# Designing a nanobody against a DUF2922 protein

Target, a DUF2922 domain-containing protein from Methylobacterium tardum: MAYKITFRKGKRVSATKLWPCDLEAAIAHARAQLPLQRDQSGATSVSVTCERTGDVVFTCTEQPESLGV

Starting nanobody: QVQLVESGGGSVQAGGSLRLSCAASGTGYRIYSMGWFRQAPGKEREGVAALDTDNGSTYYADSVKGRFTVSLDNAKNTVYLQMNSLKPEDTALYYCAANARRRGSISDDDDPTYWGQGTQVTVSA

Predicted starting complex, target first:
């Protein structure tokens, strides 16, 4: 089974990455990478999609950095 | 569109090595990720390895960790899969895949996945 990990700034897709492993690992990776993608490209959310079915199986939205102070 | 051309498949004995190549072409596109998938007869297609083309990070299915290595030649948009310590259960049709976007486009849809034609790897006992 394969997944896609998609980063967005608002509604705009900034990057889509292939994930060749299990779903639990994809979700963990997506969560860990969102802050880095925010800092580098302004990403505000990440989703994980099943490559075979197209179903979105996870979504996470990063809060603005000013609120995290 | 993006085109992917695989090469390097073949037959080897167990314990042998093969190196697959996948060249990506398509003017005006940015590739974000490239990877390898495989399908054996009577089985579902499964992920093998993937590479983040922005930062070079690599990811592997558990069944191939420590034996396979994915790498990228950025100048040629070519991803490689070095397969060592091959086992009969690695026998499959190997597909290259990439996620890419036309430069300058804005979309709320995922980037499409582009697939190669596949290259056969056969490992005999």
């Amino acid at each position: 089974m394969a997944y896609k990990i998609t980063f967005r700034k608002g509604k705009r897709v900034s990057a889509t990455k292939l994930w060749p492993c299990d779903l639990e690992a994809a979700i963990a990776h997506a969560r860990a990478q969102l802050p880095l993608q925010r800092d580098q490209s302004g990403a505000t959310s990440v989703s994980v999609t099943c490559e075979r079915t197209g179903d979105v199986v996870f979504t996470c939205t990063e809060q603005p950095e000013s609120l995290g102070v | 569109q993006v085109q992917l051309v695989e090469s390097g498949g073949g037959s080897v004995q167990a314990g042998g090595s093969l190196r697959l190549s996948c060249a990506a072409s398509g003017t005006g596109y940015r590739i974000y990720s490239m990877g390898w998938f495989r399908q054996a007869p009577g089985k579902e297609r499964e992920g093998v390895a993937a590479l983040d083309t922005d930062n070079g990070s690599t990811y592997y299915a558990d069944s191939v960790k420590g034996r396979f290595t994915v790498s990228l030649d950025n100048a040629k948009n070519t991803v490689y899969l070095q397969m060592n310590s091959l086992k009969p259960e690695d026998t499959a049709l190997y597909y290259c895949a990439a996620n890419a976007r036309r430069r300058g486009s804005i979309s709320d849809d995922d980037d499409p996945t582009y697939w190669g034609q596949g290259t056969q790897v056969t490992v005999s006992a």

The site centres on target strand residues Arg12 to Trp19. Exposed backbone and Leu18 offer hydrogen bonds and nonpolar surface, while Arg8, Arg12 and Lys17 supply positive charge. Numbering is sequential along each chain, not by an antibody scheme.

All structures and binding effects here are computed, not measured, and may be mistaken. Each mutant is built on and compared with the baseline, the best design so far. Its substitutions are carried forward only if it becomes the baseline.

## Mutant 1: D52Q, N99V, D110P

Binder Asp52 forms a salt bridge with target Lys17, and Asn99 rests against target Thr16 and Leu18. Binder Asp110 hydrogen-bonds to target Thr6 and Thr49 and pairs with Arg8. Might this mutant be expected to bind more poorly?

Result: No, it is predicted to bind better and becomes the baseline. Gln52 hydrogen-bonds to the target's Leu18 backbone, Val99 keeps both contacts with a nonpolar side chain, and Pro110 retains only Thr6. Backbone bonding, nonpolar packing and a stiffer CDR3 may outweigh the lost salt bridges, though this mutant cannot divide the credit.

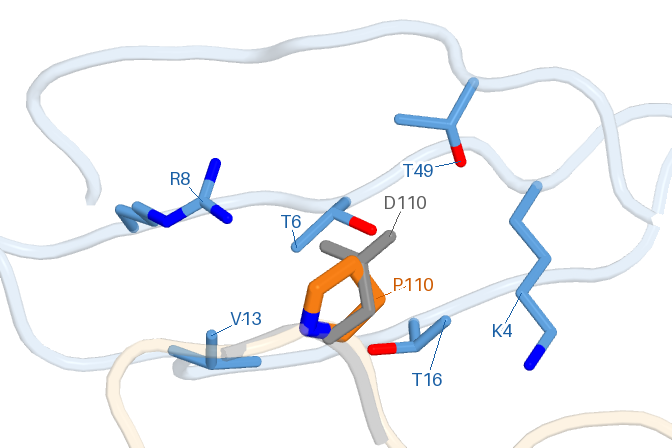
D110P near Thr6, Arg8 and Thr49, with the old side chain gray, the new one orange and target residues blue. Only one of the repeated predictions is pictured each time, with dashes for its possible hydrogen bonds; only those that persist from model to model count as bonds in the text.

## Mutant 2: D54K, D108V, P110L

Binder Asp54 pairs with target Lys17, Asp108 contacts target Arg8 and Lys11, and Pro110 lies against target Thr6. Does this mutant retain less predicted affinity than the baseline?

Result: Yes, far less, and no reliable binding arrangement emerges. Removing acids and adding a lysine probably suits this positive surface poorly.

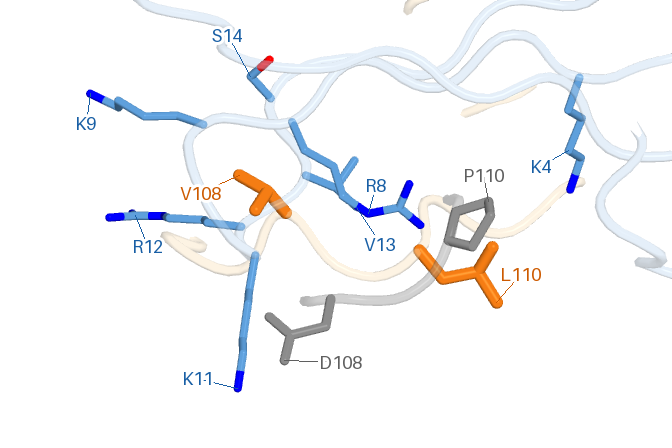
P110L and D108V overlaid on the baseline pose, near target Lys4, Arg8 and Lys11.

## Mutant 3: N55D

Binder Asn55, in CDR2, has no lasting contact with the target. Is N55D something I'd regret ordering?

Result: No, predicted binding improves, and this becomes the baseline. Asp55 only grazes target Gln33, but binder Asp54 gains a hydrogen bond to target Gln37, and Tyr59 gains one to target Asp22. The benefit may come indirectly, through a shift in CDR2.

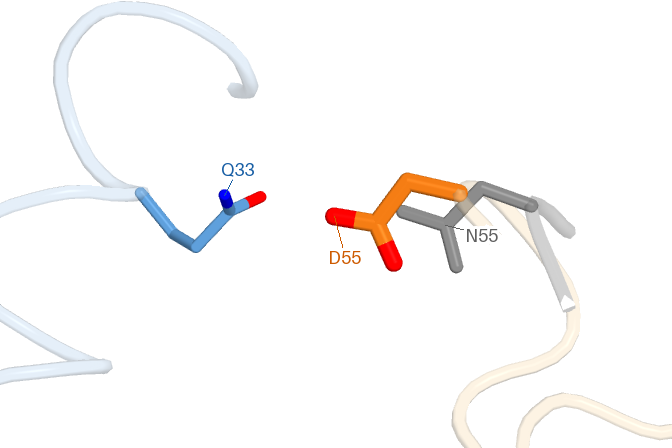
N55D beside target Gln33.

## Mutant 4: D111N

Binder Asp111 hydrogen-bonds to target Thr16, and its backbone also bonds to target Lys4. What verdict would you give D111N?

Result: Very unfavourable; predicted binding drops sharply, with no dependable pose. Asparagine is nearly the same size, so the negative charge or the hydrogen-accepting ability of the carboxylate probably matters.

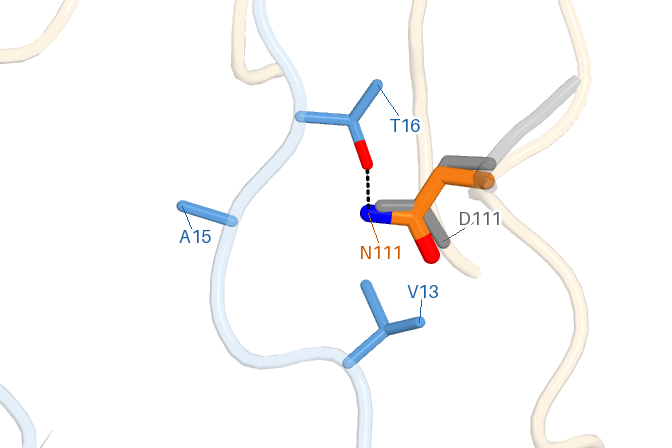
D111N near target Val13, Ala15 and Thr16.

## Mutant 5: A50L, Y59K, P110E

Binder Ala50 touches target Pro20, Tyr59 spans target Trp19 to Asp22 plus Ala25, and Pro110 meets target Thr6. Are these substitutions likely to harm binding?

Result: Yes, severely by prediction, and the mutant cannot be placed with confidence. Crowding at 50, a lost ring at 59 or a looser CDR3 could each contribute.

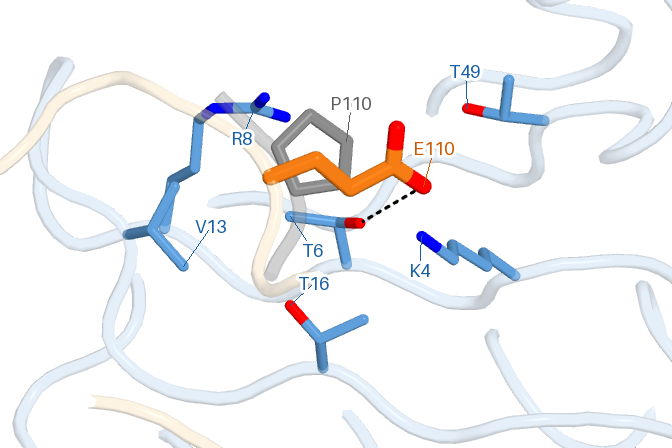
P110E near target Thr6, Arg8 and Thr49.

## Mutant 6: P110D

Binder Pro110 sits against target Thr6. With only its original aspartate restored, does the nanobody bind more or less avidly?

Result: Much less avidly, the prediction suggests. Asp110 regains its bonds to target Thr6, Arg8 and Thr49, but binder Tyr32 loses target Ser14 to Thr16. Proline may hold CDR3 in a shape that helps the rest of the interface fit.

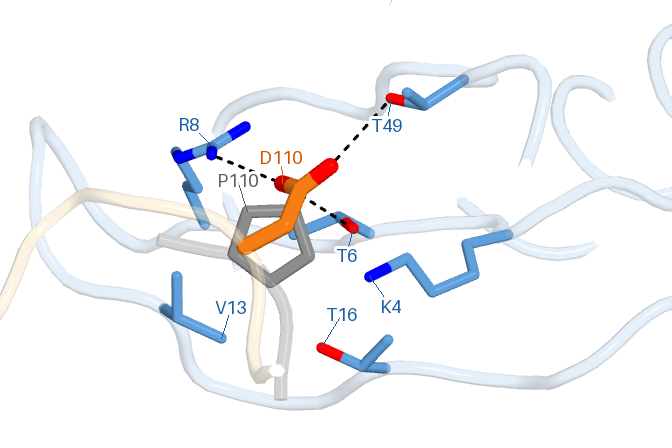
P110D among target Thr6, Arg8 and Thr49.

## Mutant 7: S33R, Y59L, D109S

Binder Ser33 hydrogen-bonds to the target's Leu18 backbone, Tyr59 covers the patch around target Pro20, and Asp109 brushes target Arg8 and Val13. Might poorer binding be expected?

Result: Yes, far poorer binding is expected, and the pose is uncertain. Arginine may be too large and too positive beside target Lys17, and leucine cannot make tyrosine's hydrogen bond.

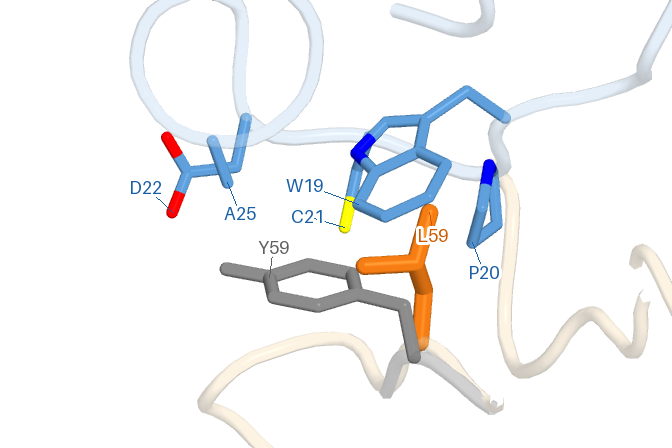
Y59L overlaid on the baseline pose, beside target Trp19 to Asp22 and Ala25.

## Mutant 8: S33I, A50M, Y59F

Small binder residues Ser33 and Ala50 meet target Leu18 and Pro20 respectively, while Tyr59 hydrogen-bonds to target Asp22. Does this mutant retain less affinity?

Result: Yes, much less is predicted, with no convincing complex. Added bulk and the loss of hydroxyl groups are both plausible causes.

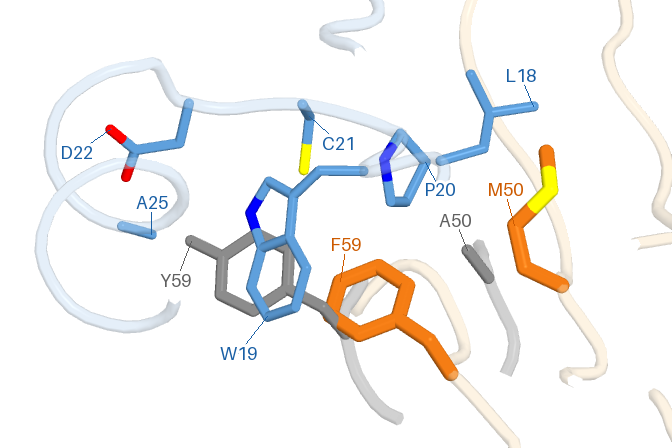
Y59F and A50M near target Leu18, Pro20 and Asp22.

## Mutant 9: Y32L, Q52Y, P110T

Binder Tyr32 lies along target Ser14 to Thr16, Gln52 meets target Lys17 and Leu18, and Pro110 touches target Thr6. Would I regret ordering this one?

Result: Probably; predicted binding is far worse. Tyr52 keeps the Leu18 backbone bond, but Leu32 and Thr110 only skim the target, and binder Asp54 loses its salt bridge. The fit seems to loosen in several places.

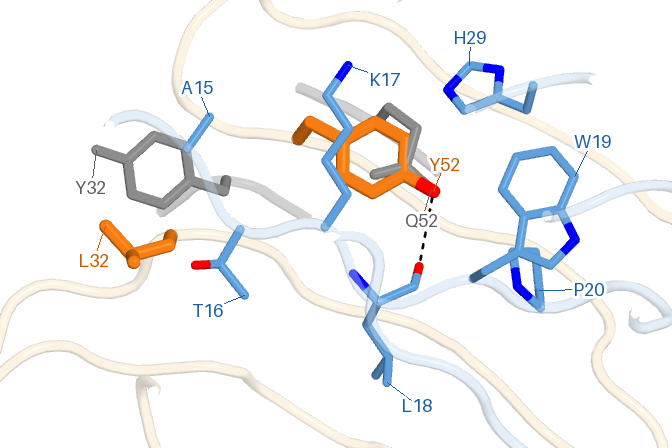
Q52Y and Y32L along target Ala15 to Pro20.

## Mutant 10: Y32W, A50P, P112S

Binder Tyr32 hydrogen-bonds to the target's Ser14 backbone, Ala50 touches target Pro20, and Pro112 has slight contact with target Lys4. What is the verdict?

Result: Strongly unfavourable for predicted binding, with no trustworthy pose. Tryptophan may fit poorly, and adding or removing prolines could distort the binder's backbone.

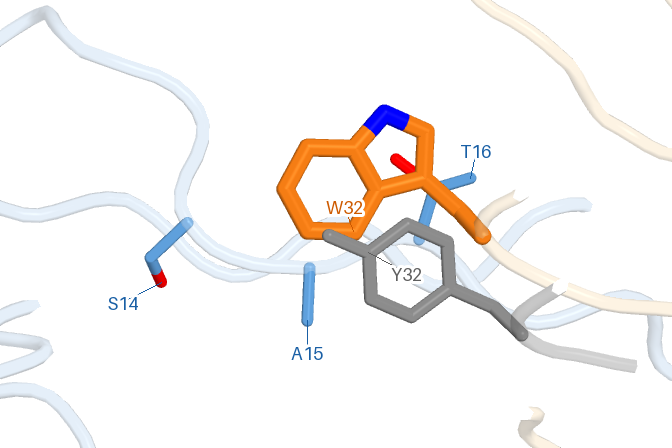
Y32W beside target Ser14, Ala15 and Thr16.

## Mutant 11: I106E

Binder Ile106, in CDR3, leans against target Arg12. Is I106E likely to be harmful?

Result: No, it is predicted to help and becomes the baseline. Glu106 forms a salt bridge with Arg12, probably a better match for that charge than nonpolar contact alone.

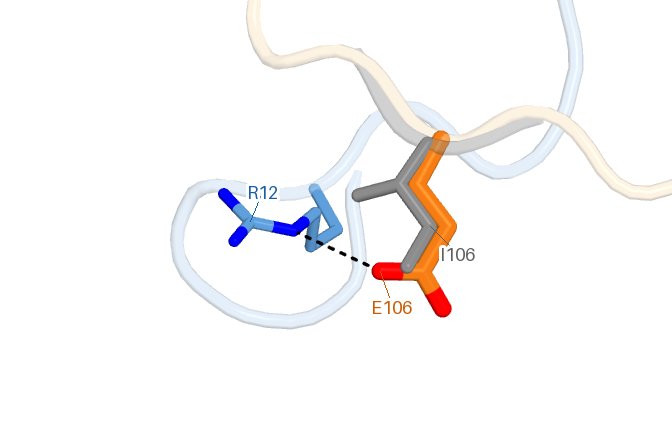
I106E beside target Arg12.

## Mutant 12: P110D

Binder Pro110 still contacts target Thr6. With Glu106 present, does P110D make the nanobody bind more or less avidly?

Result: Far less avidly, by prediction. Asp110 again bonds to target Thr6, Arg8 and Thr49, while binder Tyr32 loses contacts and Asp111 loses its backbone bond to target Thr16. Local bonds again appear to come at the expense of the wider fit.

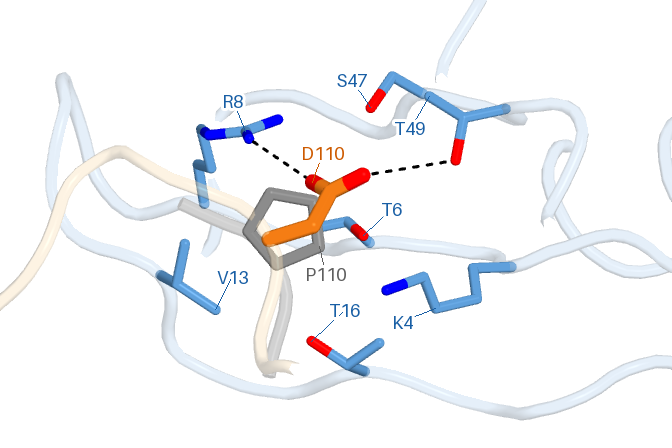
P110D near target Thr6, Arg8, Ser47 and Thr49.

## Mutant 13: Q52F

Binder Gln52 lies against target Lys17 and hydrogen-bonds to the Leu18 backbone. Might Q52F be expected to bind more poorly?

Result: Yes, much poorer binding is expected. Phe52 reaches target Trp19 and His29 but loses the hydrogen bond, and binder Tyr32 loses contacts. Tyr52 kept that bond in a mutant that also fared badly, so aromatic bulk may be part of the problem.

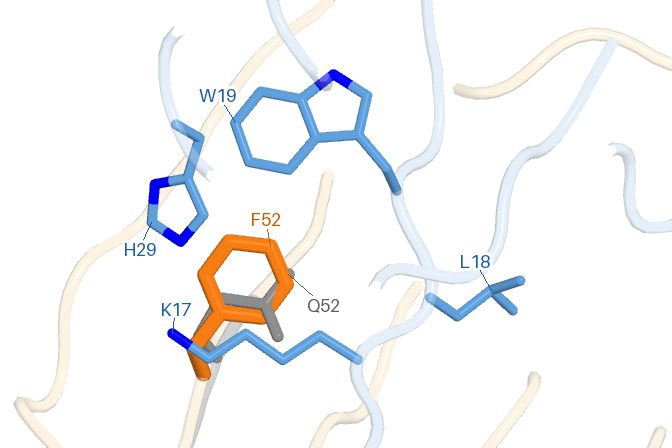
Q52F near target Lys17, Leu18, Trp19 and His29.

## Mutant 14: Y32T, R101F, E106S

Binder Tyr32 and Arg101 hydrogen-bond to the target backbone at Ser14 and Val13 respectively, and Glu106 pairs with target Arg12. Does this mutant retain less affinity?

Result: Yes, it is predicted to retain less. Thr32 bonds to the target's Thr16 backbone and Ser106 to Arg12, but Phe101 finds no stable partner. The new bonds apparently do not make up for those lost.

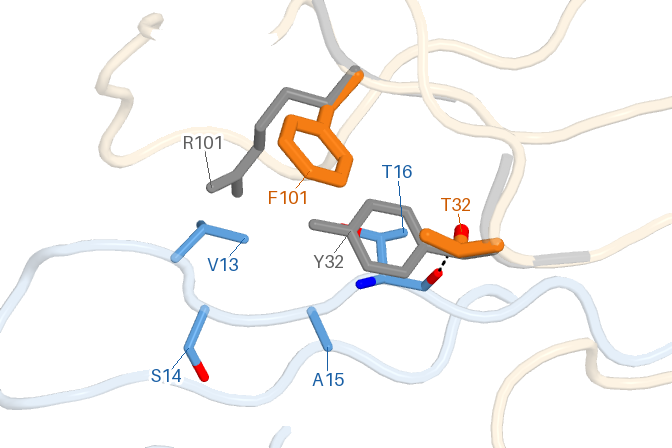
Y32T and R101F along target Val13 to Thr16.

## Mutant 15: E106W

Binder Glu106 holds a salt bridge with target Arg12. Is E106W an order I'd regret?

Result: Probably; predicted binding falls steeply. Trp106 rests on Arg12 without the salt bridge, suggesting that a large ring cannot stand in for the charge.

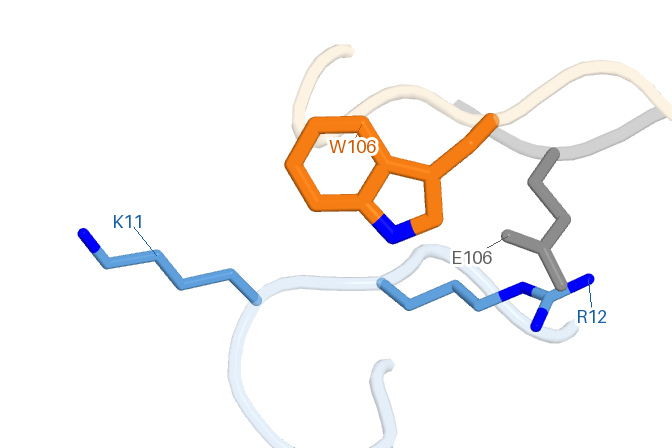
E106W near target Lys11 and Arg12.

## Mutant 16: Y59V, D109E, P110S

Binder Tyr59 covers target Trp19 to Asp22 and Ala25, Asp109 grazes target Val13, and Pro110 meets target Thr6. What verdict do these substitutions earn?

Result: Very unfavourable; predicted binding is much lower. Val59 reaches only Trp19 and Pro20, Glu109 stays peripheral, and Ser110 hydrogen-bonds to Thr6. Reduced coverage and the loss of proline may both count.

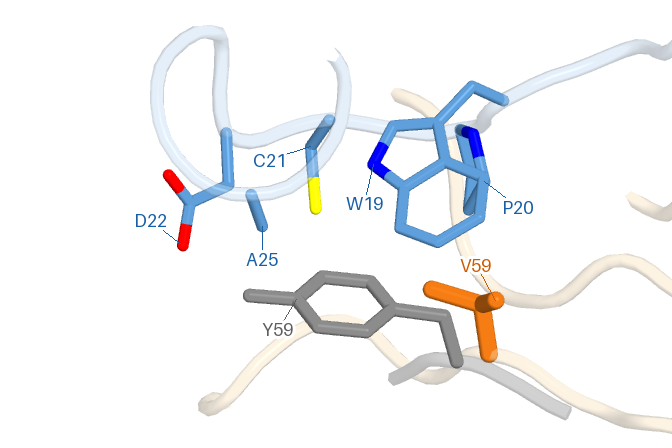
Y59V beside target Trp19 to Asp22 and Ala25.

## Mutant 17: E106R

Binder Glu106 pairs with target Arg12. Is reversing its charge likely to be harmful?

Result: Yes, the predicted harm is large. Arg106 still touches Arg12, but the salt bridge is gone and binder Tyr32 loses its contacts. Repulsion between the arginines is a likely cause.

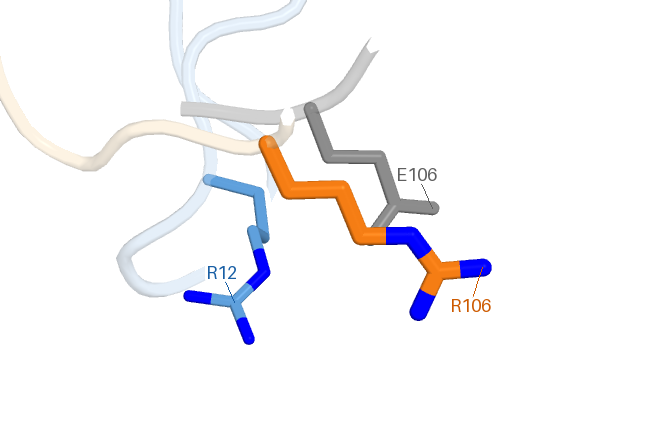
E106R beside target Arg12.

## The overall best design

Mutant 11 carries D52Q, N55D, N99V, I106E and D110P. It has a confidently modelled interface and is predicted to bind far better than the start.

Final sequence: QVQLVESGGGSVQAGGSLRLSCAASGTGYRIYSMGWFRQAPGKEREGVAALQTDDGSTYYADSVKGRFTVSLDNAKNTVYLQMNSLKPEDTALYYCAAVARRRGSESDDPDPTYWGQGTQVTVSA

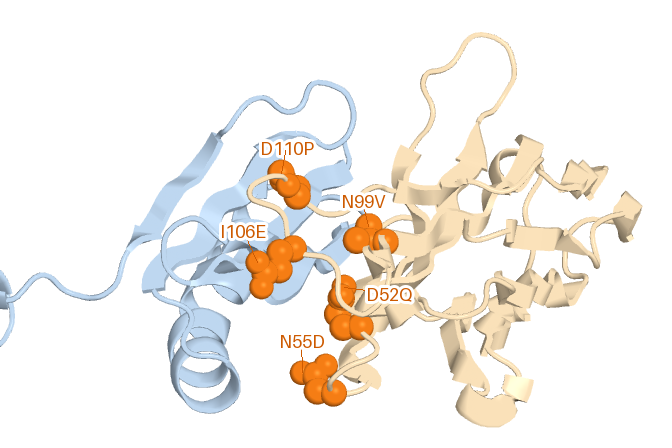
The final complex, with the target pale blue, the binder pale orange and side chains that differ from the start as orange spheres.

## What does this target want from a binder?

The predictions favor hydrogen bonds along the target strand, with acids facing its positive charges. Single substitutions support glutamate at binder position 106 opposite target Arg12, aspartate at 111 against target Thr16, proline at 110 and aspartate at 55. They also favor glutamine over phenylalanine at 52.

Binder Tyr32, Ser33, Val99 and Arg101 line the strand, small Ala50 and aromatic Tyr59 cover the target's Pro20 region, and Asp54 and Asp108 pair with target Lys17 and Arg12. These positions change only in combinations, so their individual requirements are less certain.

The predictions argue against neutralising Asp111, putting arginine or tryptophan at 106, and probably adding bulk at 33, 50 or 52. They also disfavor trading Pro110 for aspartate, despite the extra bonds it makes.